Antibody Fv variants against a Klebsiella regulatory protein

The starting design is an antibody Fv modelled against a largely helical regulatory protein from Klebsiella.

Target: MAKTDEVVSAKMIPVVQGIVDWIEAHIFDTLSVSAIAKKSGYSHWYFQRQFAMVTGCTLASYVSRRKMTIATIYLTQTQASIQSISQCLGYEGQAAFCRTFHRHFGMSPTRYRRDTPGKESNLHIPCGWG

Starting design: VH: QVQLVQSGAEVKKPGESVKVSCKASGYSLTFLYIHWVRQAPGQGLEWMGWIFPGDGETQYNEKFKGRVTITADKSTSTAYMELSSLRSEDTAVYYCARDRLLTLYWGQGTTVTVSS VL: DIQMTQSPSSLSASVGDRVTITCKASQNKLPLVAWYQQKPGKAPKLLISSISILQSGVPSRFSGSGSGTDFTLTISSLQPEDFATYFCQQRYKTTLTFGQGTKVEIK

In silico complex, binder last:
């Protein structure tokens, strides 16, 4: 486990960018932090540390925030059921999806849909990545 | 931004193969998630497949599976698409495109003409 | 695989007209839908991503929306530079599928 305050390696910027692109292409899958880190070719702990330093958020947080942003698009721009949205985003069940959604937005997906009809969704990128 | 520069136009005969290149400038290709898409004259866009050059993982449109091979050379920052057993129907512009944050950034296209 | 059926295949319109183009997904699997503009001899240009997200530098007269399996691109007031072919693109898992295109021509 890395215990040092490592600086961002310039070599890691394109690596992290590429892994972000891979995450986005697979955002509808069940994604594990370990599987994502494996794609980098670096150790699990080193990659996660570099990811956080480059992006400003943990790998796990990045994935969940991206899935939740897409969820808000489906909630506001479609009539899809909560179950369909959770399945689409790779959650094992609606309950896990709803817990994660509530953690990010402070309310259930059903309430979010009711209270934000017609509001345009923003694709939230949690770090300063263009 | 990463720029994608493709190889020049090609003229081929039926039964031959073509290999189109796509060079990324300014960044290592290793972690550029790259799609290949073609467009026949007067027709729509047709997705052929993708590669993630970091580990070489690919996925192909089933229509082309068996005839298409997508590869990458990390040392030259170049991706390749090879289409074998060419037919006149394969006459098209072939594009590579980087997939970034749900957005495709396209190369300039490579015209491949298959004629007897 | 999700098929995208785009309509109309072509339309004639005048500058200032409101233009609406629709893509219908063959299955309700919640694809992320994007819209592209393409002019002859050019690569496609992204206008709208993720159903409704307007891309930087794209005029606000372009908008996107979805309803069920129907996804719509709207040009509120057609301009001379908007005569082009438009494609929808769906993203489901790691695969991409494109609509067959809508050619917008001068009436």
């Amino acid at each position: 486990m890395a215990k040092t305050d490592e600086v961002v390696s310039a070599k890691m910027i394109p690596v992290v960018q590429g892994i972000v692109d891979w995450i986005e292409a697979h955002i509808f899958d069940t994604l594990s932090v370990s599987a994502i880190a494996k794609k980098s070719g670096y150790s699990h702990w080193y990659f996660q540390r570099q990811f956080a330093m480059v992006t400003g958020c943990t790998l796990a947080s990045y994935v969940s925030r991206r899935k939740m942003t897409i969820a808000t698009i489906y909630l506001t721009q479609t009539q899809a059921s909560i179950q369909s949205i959770s399945q689409c985003l790779g959650y094992e069940g609606q309950a896990a999806f709803c817990r994660t959604f509530h953690r990010h937005f402070g309310m259930s997906p059903t309430r979010y849909r009711r209270d934000t009809p017609g509001k345009e969704s923003n694709l939230h990128i949690p770090c300063g990545w263009g | 931004q990463v720029q994608l520069v493709q190889s020049g136009a090609e003229v081929k005969k039926p039964g031959e193969s073509v290999k189109v290149s796509c060079k990324a400038s300014g960044y290592s290709l290793t972690f550029l998630y790259i799609h290949w898409v073609r467009q026949a004259p007067g027709q729509g866009l047709e997705w052929m497949g993708w590669i993630f050059p970091g580990d070489g993982e690919t996925q192909y449109n089933e229509k082309f599976k068996g005839r298409v091979t997508i590869t990458a050379d990390k040392s030259t920052s170049t991706a390749y698409m090879e289409l074998s057993s060419l037919r006149s129907e394969d006459t098209a512009v072939y594009y590579c495109a980087r997939d970034r944050l749900l957005t495709l950034y396209w190369g300039q296209g490579t015209t491949v003409t298959v004629s007897s | 695989d999700i098929q995208m059926t785009q309509s109309p295949s072509s339309l004639s319109a005048s500058v200032g007209d409101r233009v609406t183009i629709t893509c219908k997904a063959s299955q309700n699997k919640l694809p992320l839908v994007a819209w592209y503009q393409q002019k002859p001899g050019k690569a496609p240009k992204l206008l709208i991503s993720s159903i409704s997200i307007l891309q930087s530098g794209v005029p606000s007269r372009f908008s996107g929306s979805g309803s069920g399996t129907d996804f719509t691109l709207t040009i509120s007031s057609l301009q001379p530079e908007d005569f082009a072919t438009y494609f929808c693109q769906q993203r489901y898992k790691t695969t991409l599928t494109f609509g067959q295109g809508t050619k917008v021509e001068i009436k």

The structures are models, and each effect on binding comes from calculation rather than experiment. Numbering is sequential along each chain; H: and L: mark the antibody's heavy and light chains, and unprefixed residues belong to the target.

The heavy chain covers the target from Pro14 to His26 and reaches Lys39 and Ser40. H:Arg98 and H:Arg100 form salt bridges with Asp21, as H:Asp55 and H:Glu57 do with Lys39. The light chain lies over a mostly nonpolar patch around Tyr74. Each variant is made from the baseline, the best design so far.

The first mutation, H:L101R, replaces a CDR-H3 leucine resting against Glu24. It is predicted to bind worse. The complex cannot be modelled with confidence, so the cause is unclear, and the starting design remains the baseline.

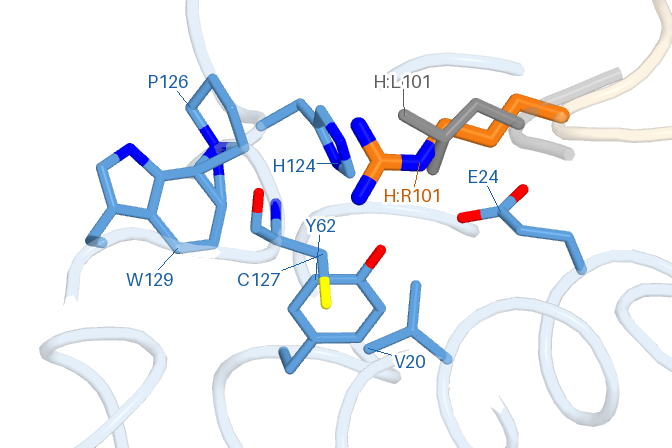
H:L101R near Glu24, Tyr62 and Trp129, with the old side chain gray, the new one orange and target residues blue. The close-ups each come from a single predicted structure, whose polar contacts are dashed; a bond that most other predictions lack is treated as absent in the text.

Next door, H:R100L removes an arginine that lies against Asp21 and pairs with its charge. This is expected to reduce affinity and is dropped. No reliable pose emerges, but leucine is shorter and offers a carboxylate no polar partner.

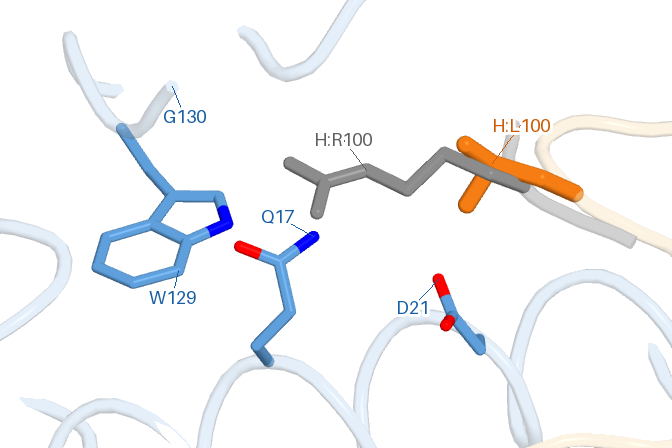
H:R100L with Gln17, Asp21 and Trp129.

In CDR-L2, L:S52L changes a serine touching Gln77. The variant is predicted to bind better and becomes the baseline. Leucine keeps that contact, probably burying more surface, while across the interface H:Phe52 gains contact with Lys39.

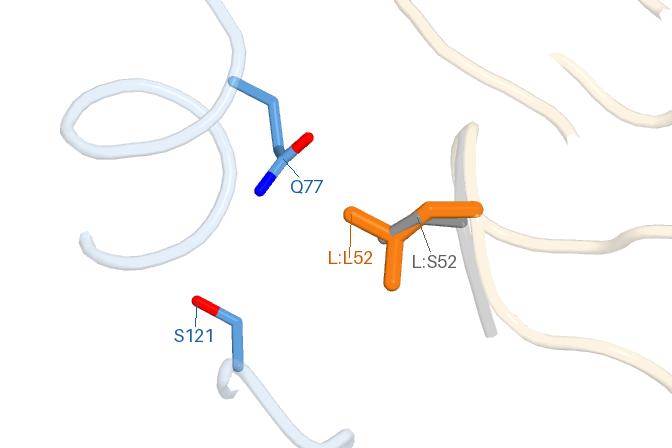
L:S52L beside Gln77 and Ser121.

L:I51A trims the neighboring isoleucine, which now only grazes Ile73. It is computed to be strongly unfavorable and is discarded, with no dependable pose. So light a contact does not explain the loss; the isoleucine may help shape its loop.

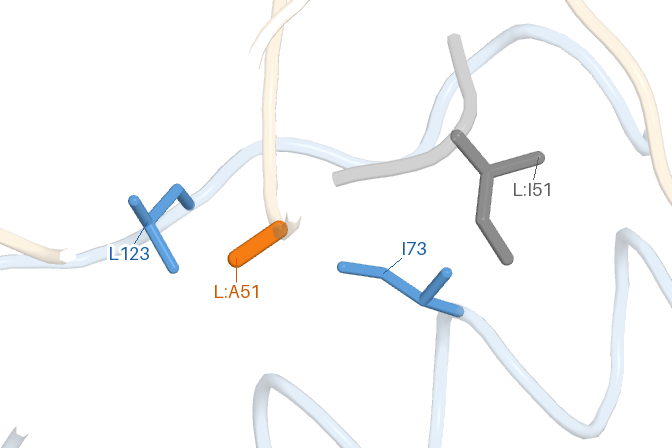
L:I51A near Ile73 and Leu123, with the variant laid onto the earlier design's pose.

H:F52T takes away a CDR-H2 ring lying against Trp22 and Lys39. This is predicted to destabilize the complex, so phenylalanine stays. The pose is uncertain, but threonine is probably too small to cover both the indole and the lysine's aliphatic stem.

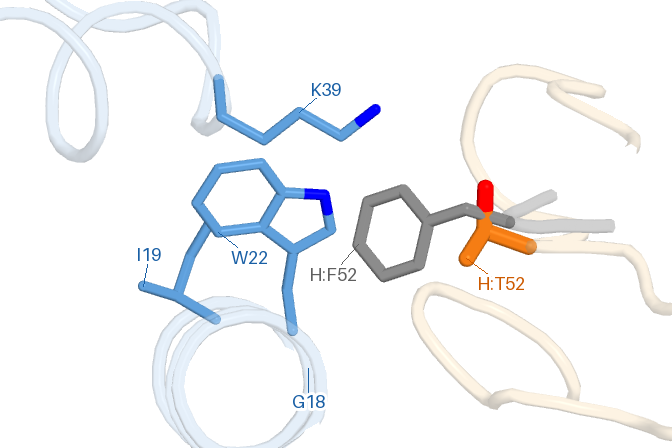
H:F52T with Ile19, Trp22 and Lys39.

L:P31L replaces a CDR-L1 proline at the fringe of Tyr74. Predicted affinity is essentially unchanged, and the baseline stands. Leucine also just brushes Tyr74. Light-chain gains at Ile73 and Gln77 appear to offset losses at Lys39 and His26, including the H:Glu57 salt bridge.

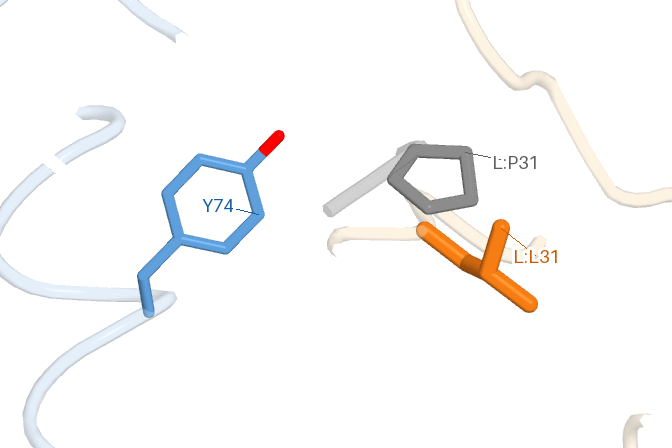
L:P31L next to Tyr74.

L:L30Y alters a leucine nestled among Tyr74, Ala80, Ser84, Ile85 and Cys88, whose backbone hydrogen-bonds to Tyr74. The mutation is expected to reduce affinity sharply and is not kept. There is no trustworthy pose, though a rigid phenol ring plausibly overfills this pocket.

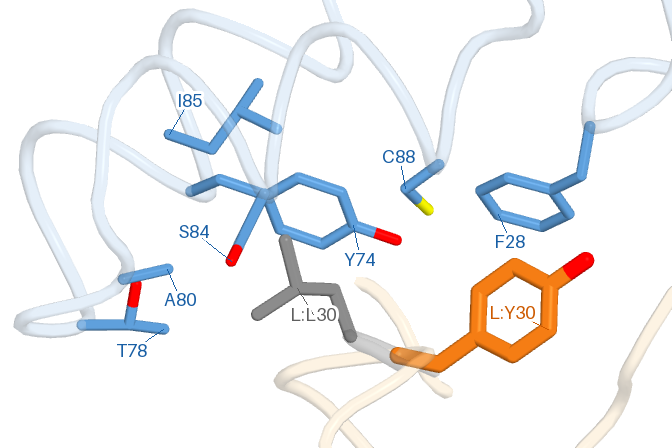
L:L30Y among Tyr74, Ala80, Ser84, Ile85 and Cys88.

L:L30I swaps the same pocket leucine for its isomer. It is predicted to bind worse, again without a reliable pose, and leucine stays. Since size and hydrophobicity are preserved, shape probably matters too: isoleucine branches closer to the backbone.

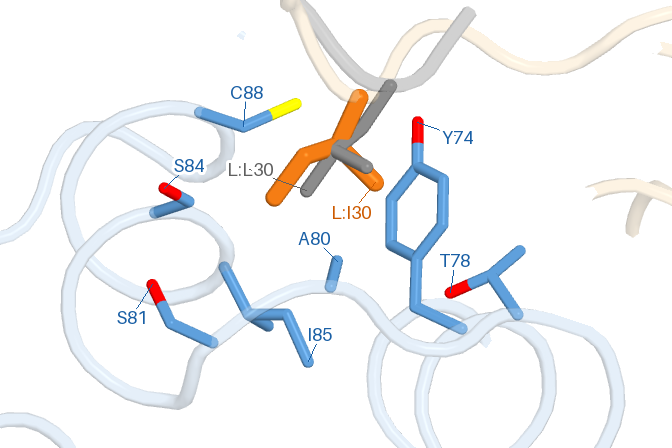
L:L30I among Tyr74, Ala80, Ile85 and Cys88.

H:L101R is now made on the baseline carrying L:Leu52, where H:Leu101 touches Glu24 and Ile125. Here it is expected to enhance affinity, and it joins the baseline. Arginine keeps the Glu24 contact and hydrogen-bonds to Tyr62 and the backbone of Trp129, which leucine's side chain cannot do. H:Phe31 also shifts from Val15 toward Asp21 and Trp22. The two backgrounds differ only at L:52, so the reversal may reflect a better-settled pose or uncertainty in the prediction.

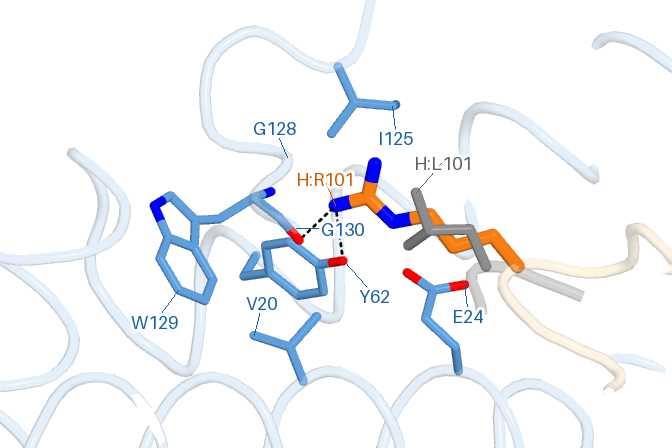
H:L101R with Glu24, Tyr62, Ile125 and Trp129.

L:L96V shortens a CDR-L3 leucine with no consistent target contact. The change is computed to be unfavorable and is left behind. Valine makes no steady contact either, but H:Phe31 trades Asp21, Trp22 and Lys39 for Val15 and Ile19. Any effect is presumably indirect, perhaps through packing between the antibody chains.

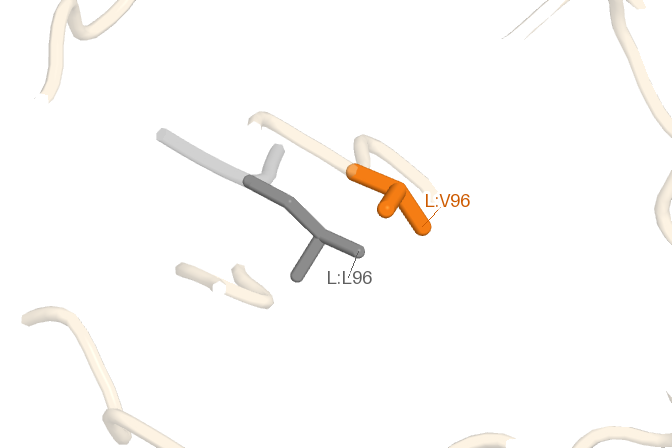
L:L96V, with no target residue close enough to draw.

H:R100Y replaces the arginine that now bridges to Asp21 and touches Gly130. It is predicted to bind about as well, and the baseline is retained. Tyrosine lies against Asp21, while H:Arg101 gains a salt bridge with Glu24 but nears the like charge of Arg66. Charge at H:100 thus seems dispensable when a large side chain covers Asp21.

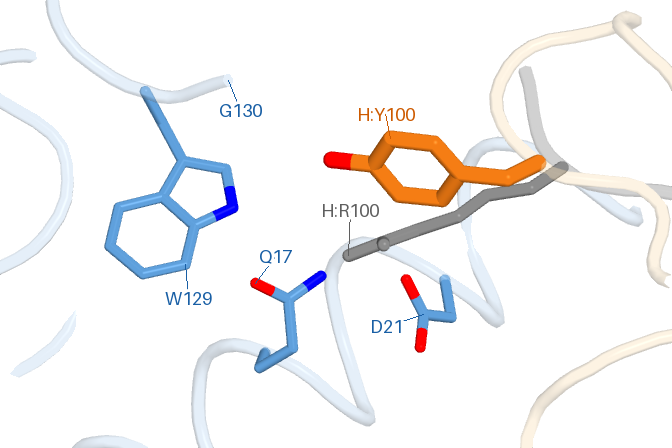
H:R100Y with Gln17, Asp21 and Gly130.

In CDR-H1, H:F31V removes a ring spanning Gly18, Asp21, Trp22 and Lys39. This is predicted to destabilize the complex greatly and is set aside. Valine touches Pro14 and Val15 instead, and H:Tyr27 and H:Leu32 lose their contacts with Asp21. The smaller residue apparently cannot fill the same space.

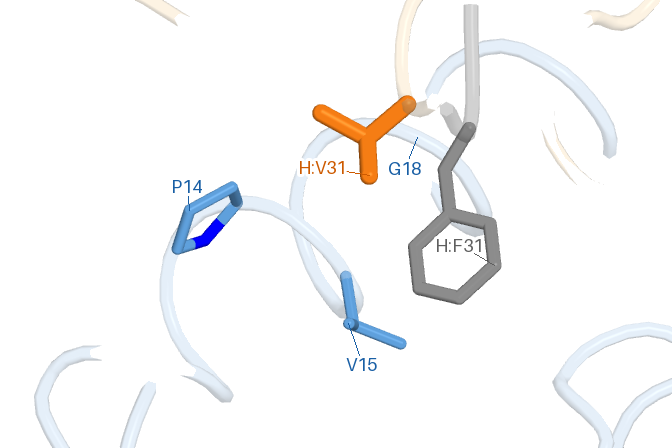
H:F31V near Pro14, Val15 and Gly18, with the old binder laid onto the new pose.

L:L52N changes the leucine now resting on Ile73 and Gln77. The variant is predicted to bind worse, so leucine remains. Asparagine keeps only Gln77, and the backbone hydrogen bond from L:Gly66 to Gln77 disappears. With leucine favored over both serine and asparagine, this site seems to prefer a nonpolar side chain.

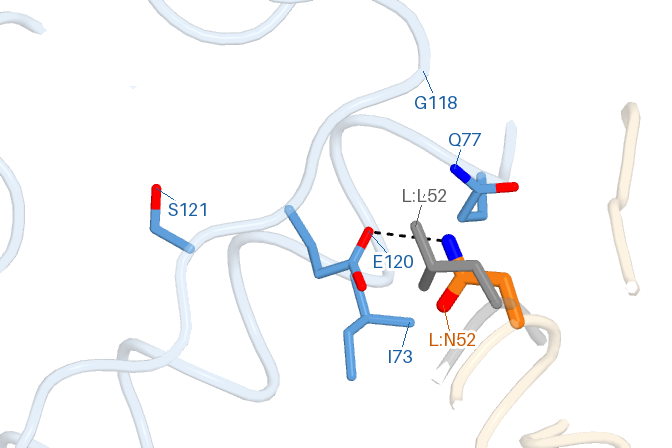
L:L52N beside Ile73 and Gln77.

H:R101H replaces the arginine that touches Glu24 and bonds to Tyr62 and the Trp129 backbone. It is computed to be highly unfavorable and is not adopted. No pose is dependable, but histidine, shorter and mostly neutral, probably cannot reach the same partners.

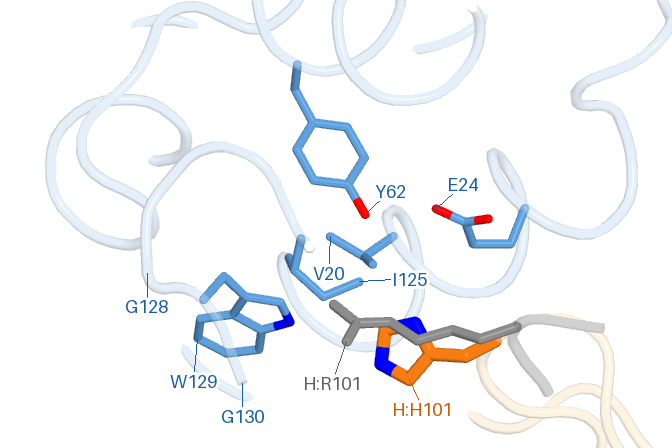
H:R101H with Glu24, Tyr62 and Trp129.

H:G54R adds a side chain at a CDR-H2 glycine that has no lasting target contact. This is expected to enhance affinity greatly and is carried forward. Arginine lies along Lys39, Ser40 and Gly41 and hydrogen-bonds to the backbone of Lys39. The likely benefit is newly covered surface and a donor for an exposed carbonyl near the helix end; neighboring H:Asp55 and H:Glu57 may temper repulsion from the lysine. H:Phe31 meanwhile returns to Val15, Ile19 and Ser40, and H:Tyr27 loses its hydrogen bond to Asp21.

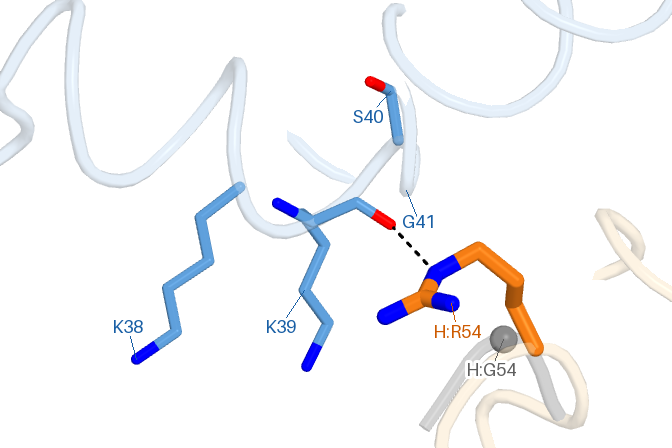
H:G54R along Lys39, Ser40 and Gly41, with the old binder laid onto the new pose.

H:R100T shortens the arginine that now lies against Asp21 without a salt bridge. It is predicted to bind much worse, gives no reliable pose and is dropped. Taken with the leucine and tyrosine variants, this suggests that reach and bulk count for more here than charge.

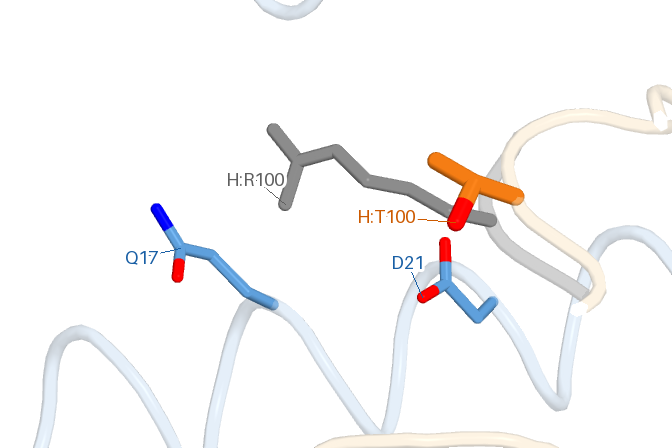
H:R100T with Gln17 and Asp21.

H:F31V is made on the current baseline, where the ring contacts Val15, Ile19 and Ser40. It is expected to reduce affinity, though less severely than before, and phenylalanine stays. Valine reaches only Pro14, while H:Arg54 loses Gly41 and its hydrogen bond to Lys39. The ring probably both fills space and helps seat the adjacent loop.

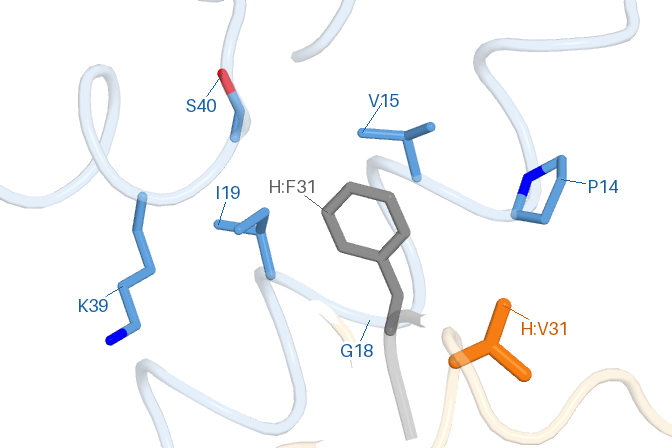
H:F31V near Pro14, Val15, Ile19 and Ser40.

The best design overall carries H:G54R/H:L101R/L:S52L. It has a confidently modelled interface and is predicted to bind far better than the start.

Final design: VH: QVQLVQSGAEVKKPGESVKVSCKASGYSLTFLYIHWVRQAPGQGLEWMGWIFPRDGETQYNEKFKGRVTITADKSTSTAYMELSSLRSEDTAVYYCARDRRLTLYWGQGTTVTVSS VL: DIQMTQSPSSLSASVGDRVTITCKASQNKLPLVAWYQQKPGKAPKLLISSILILQSGVPSRFSGSGSGTDFTLTISSLQPEDFATYFCQQRYKTTLTFGQGTKVEIK

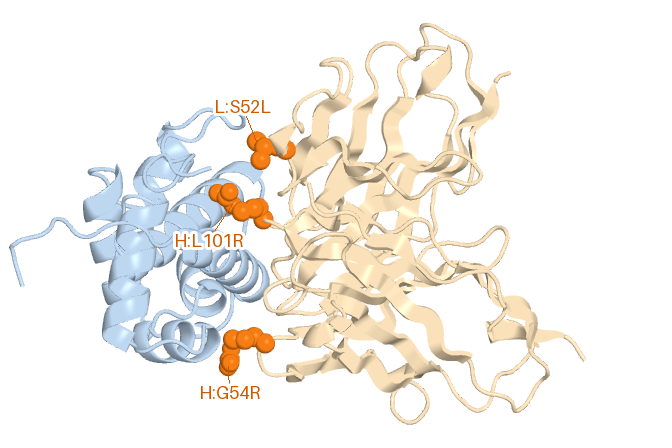
The final complex, with the target pale blue, the binder pale orange and side chains that differ from the start as orange spheres.

The predictions favor closely fitted nonpolar residues on the light chain: leucine at L:30 in the pocket beside Tyr74, and isoleucine at L:51 and leucine at L:52 over Ile73 and Gln77. On the heavy chain they favor aromatic rings at H:31 and H:52, covering Val15, Ile19, Trp22 and Lys39, and a large residue, arginine or tyrosine, at H:100 against Asp21.

They also favor long hydrogen-bond donors that reach the target's backbone: arginine at H:54 for Lys39 and, depending on the background, at H:101 for Trp129. The salt bridges from H:Arg98 to Asp21 and from H:Asp55 and H:Glu57 to Lys39 are present in the final model, though no variant tests them. The changes to avoid, by these predictions, are shrinking the aromatic rings or CDR-H3 arginines, enlarging or rebranching L:Leu30, making L:52 polar, and trimming L:Ile51 or L:Leu96 merely because they make little contact with the target.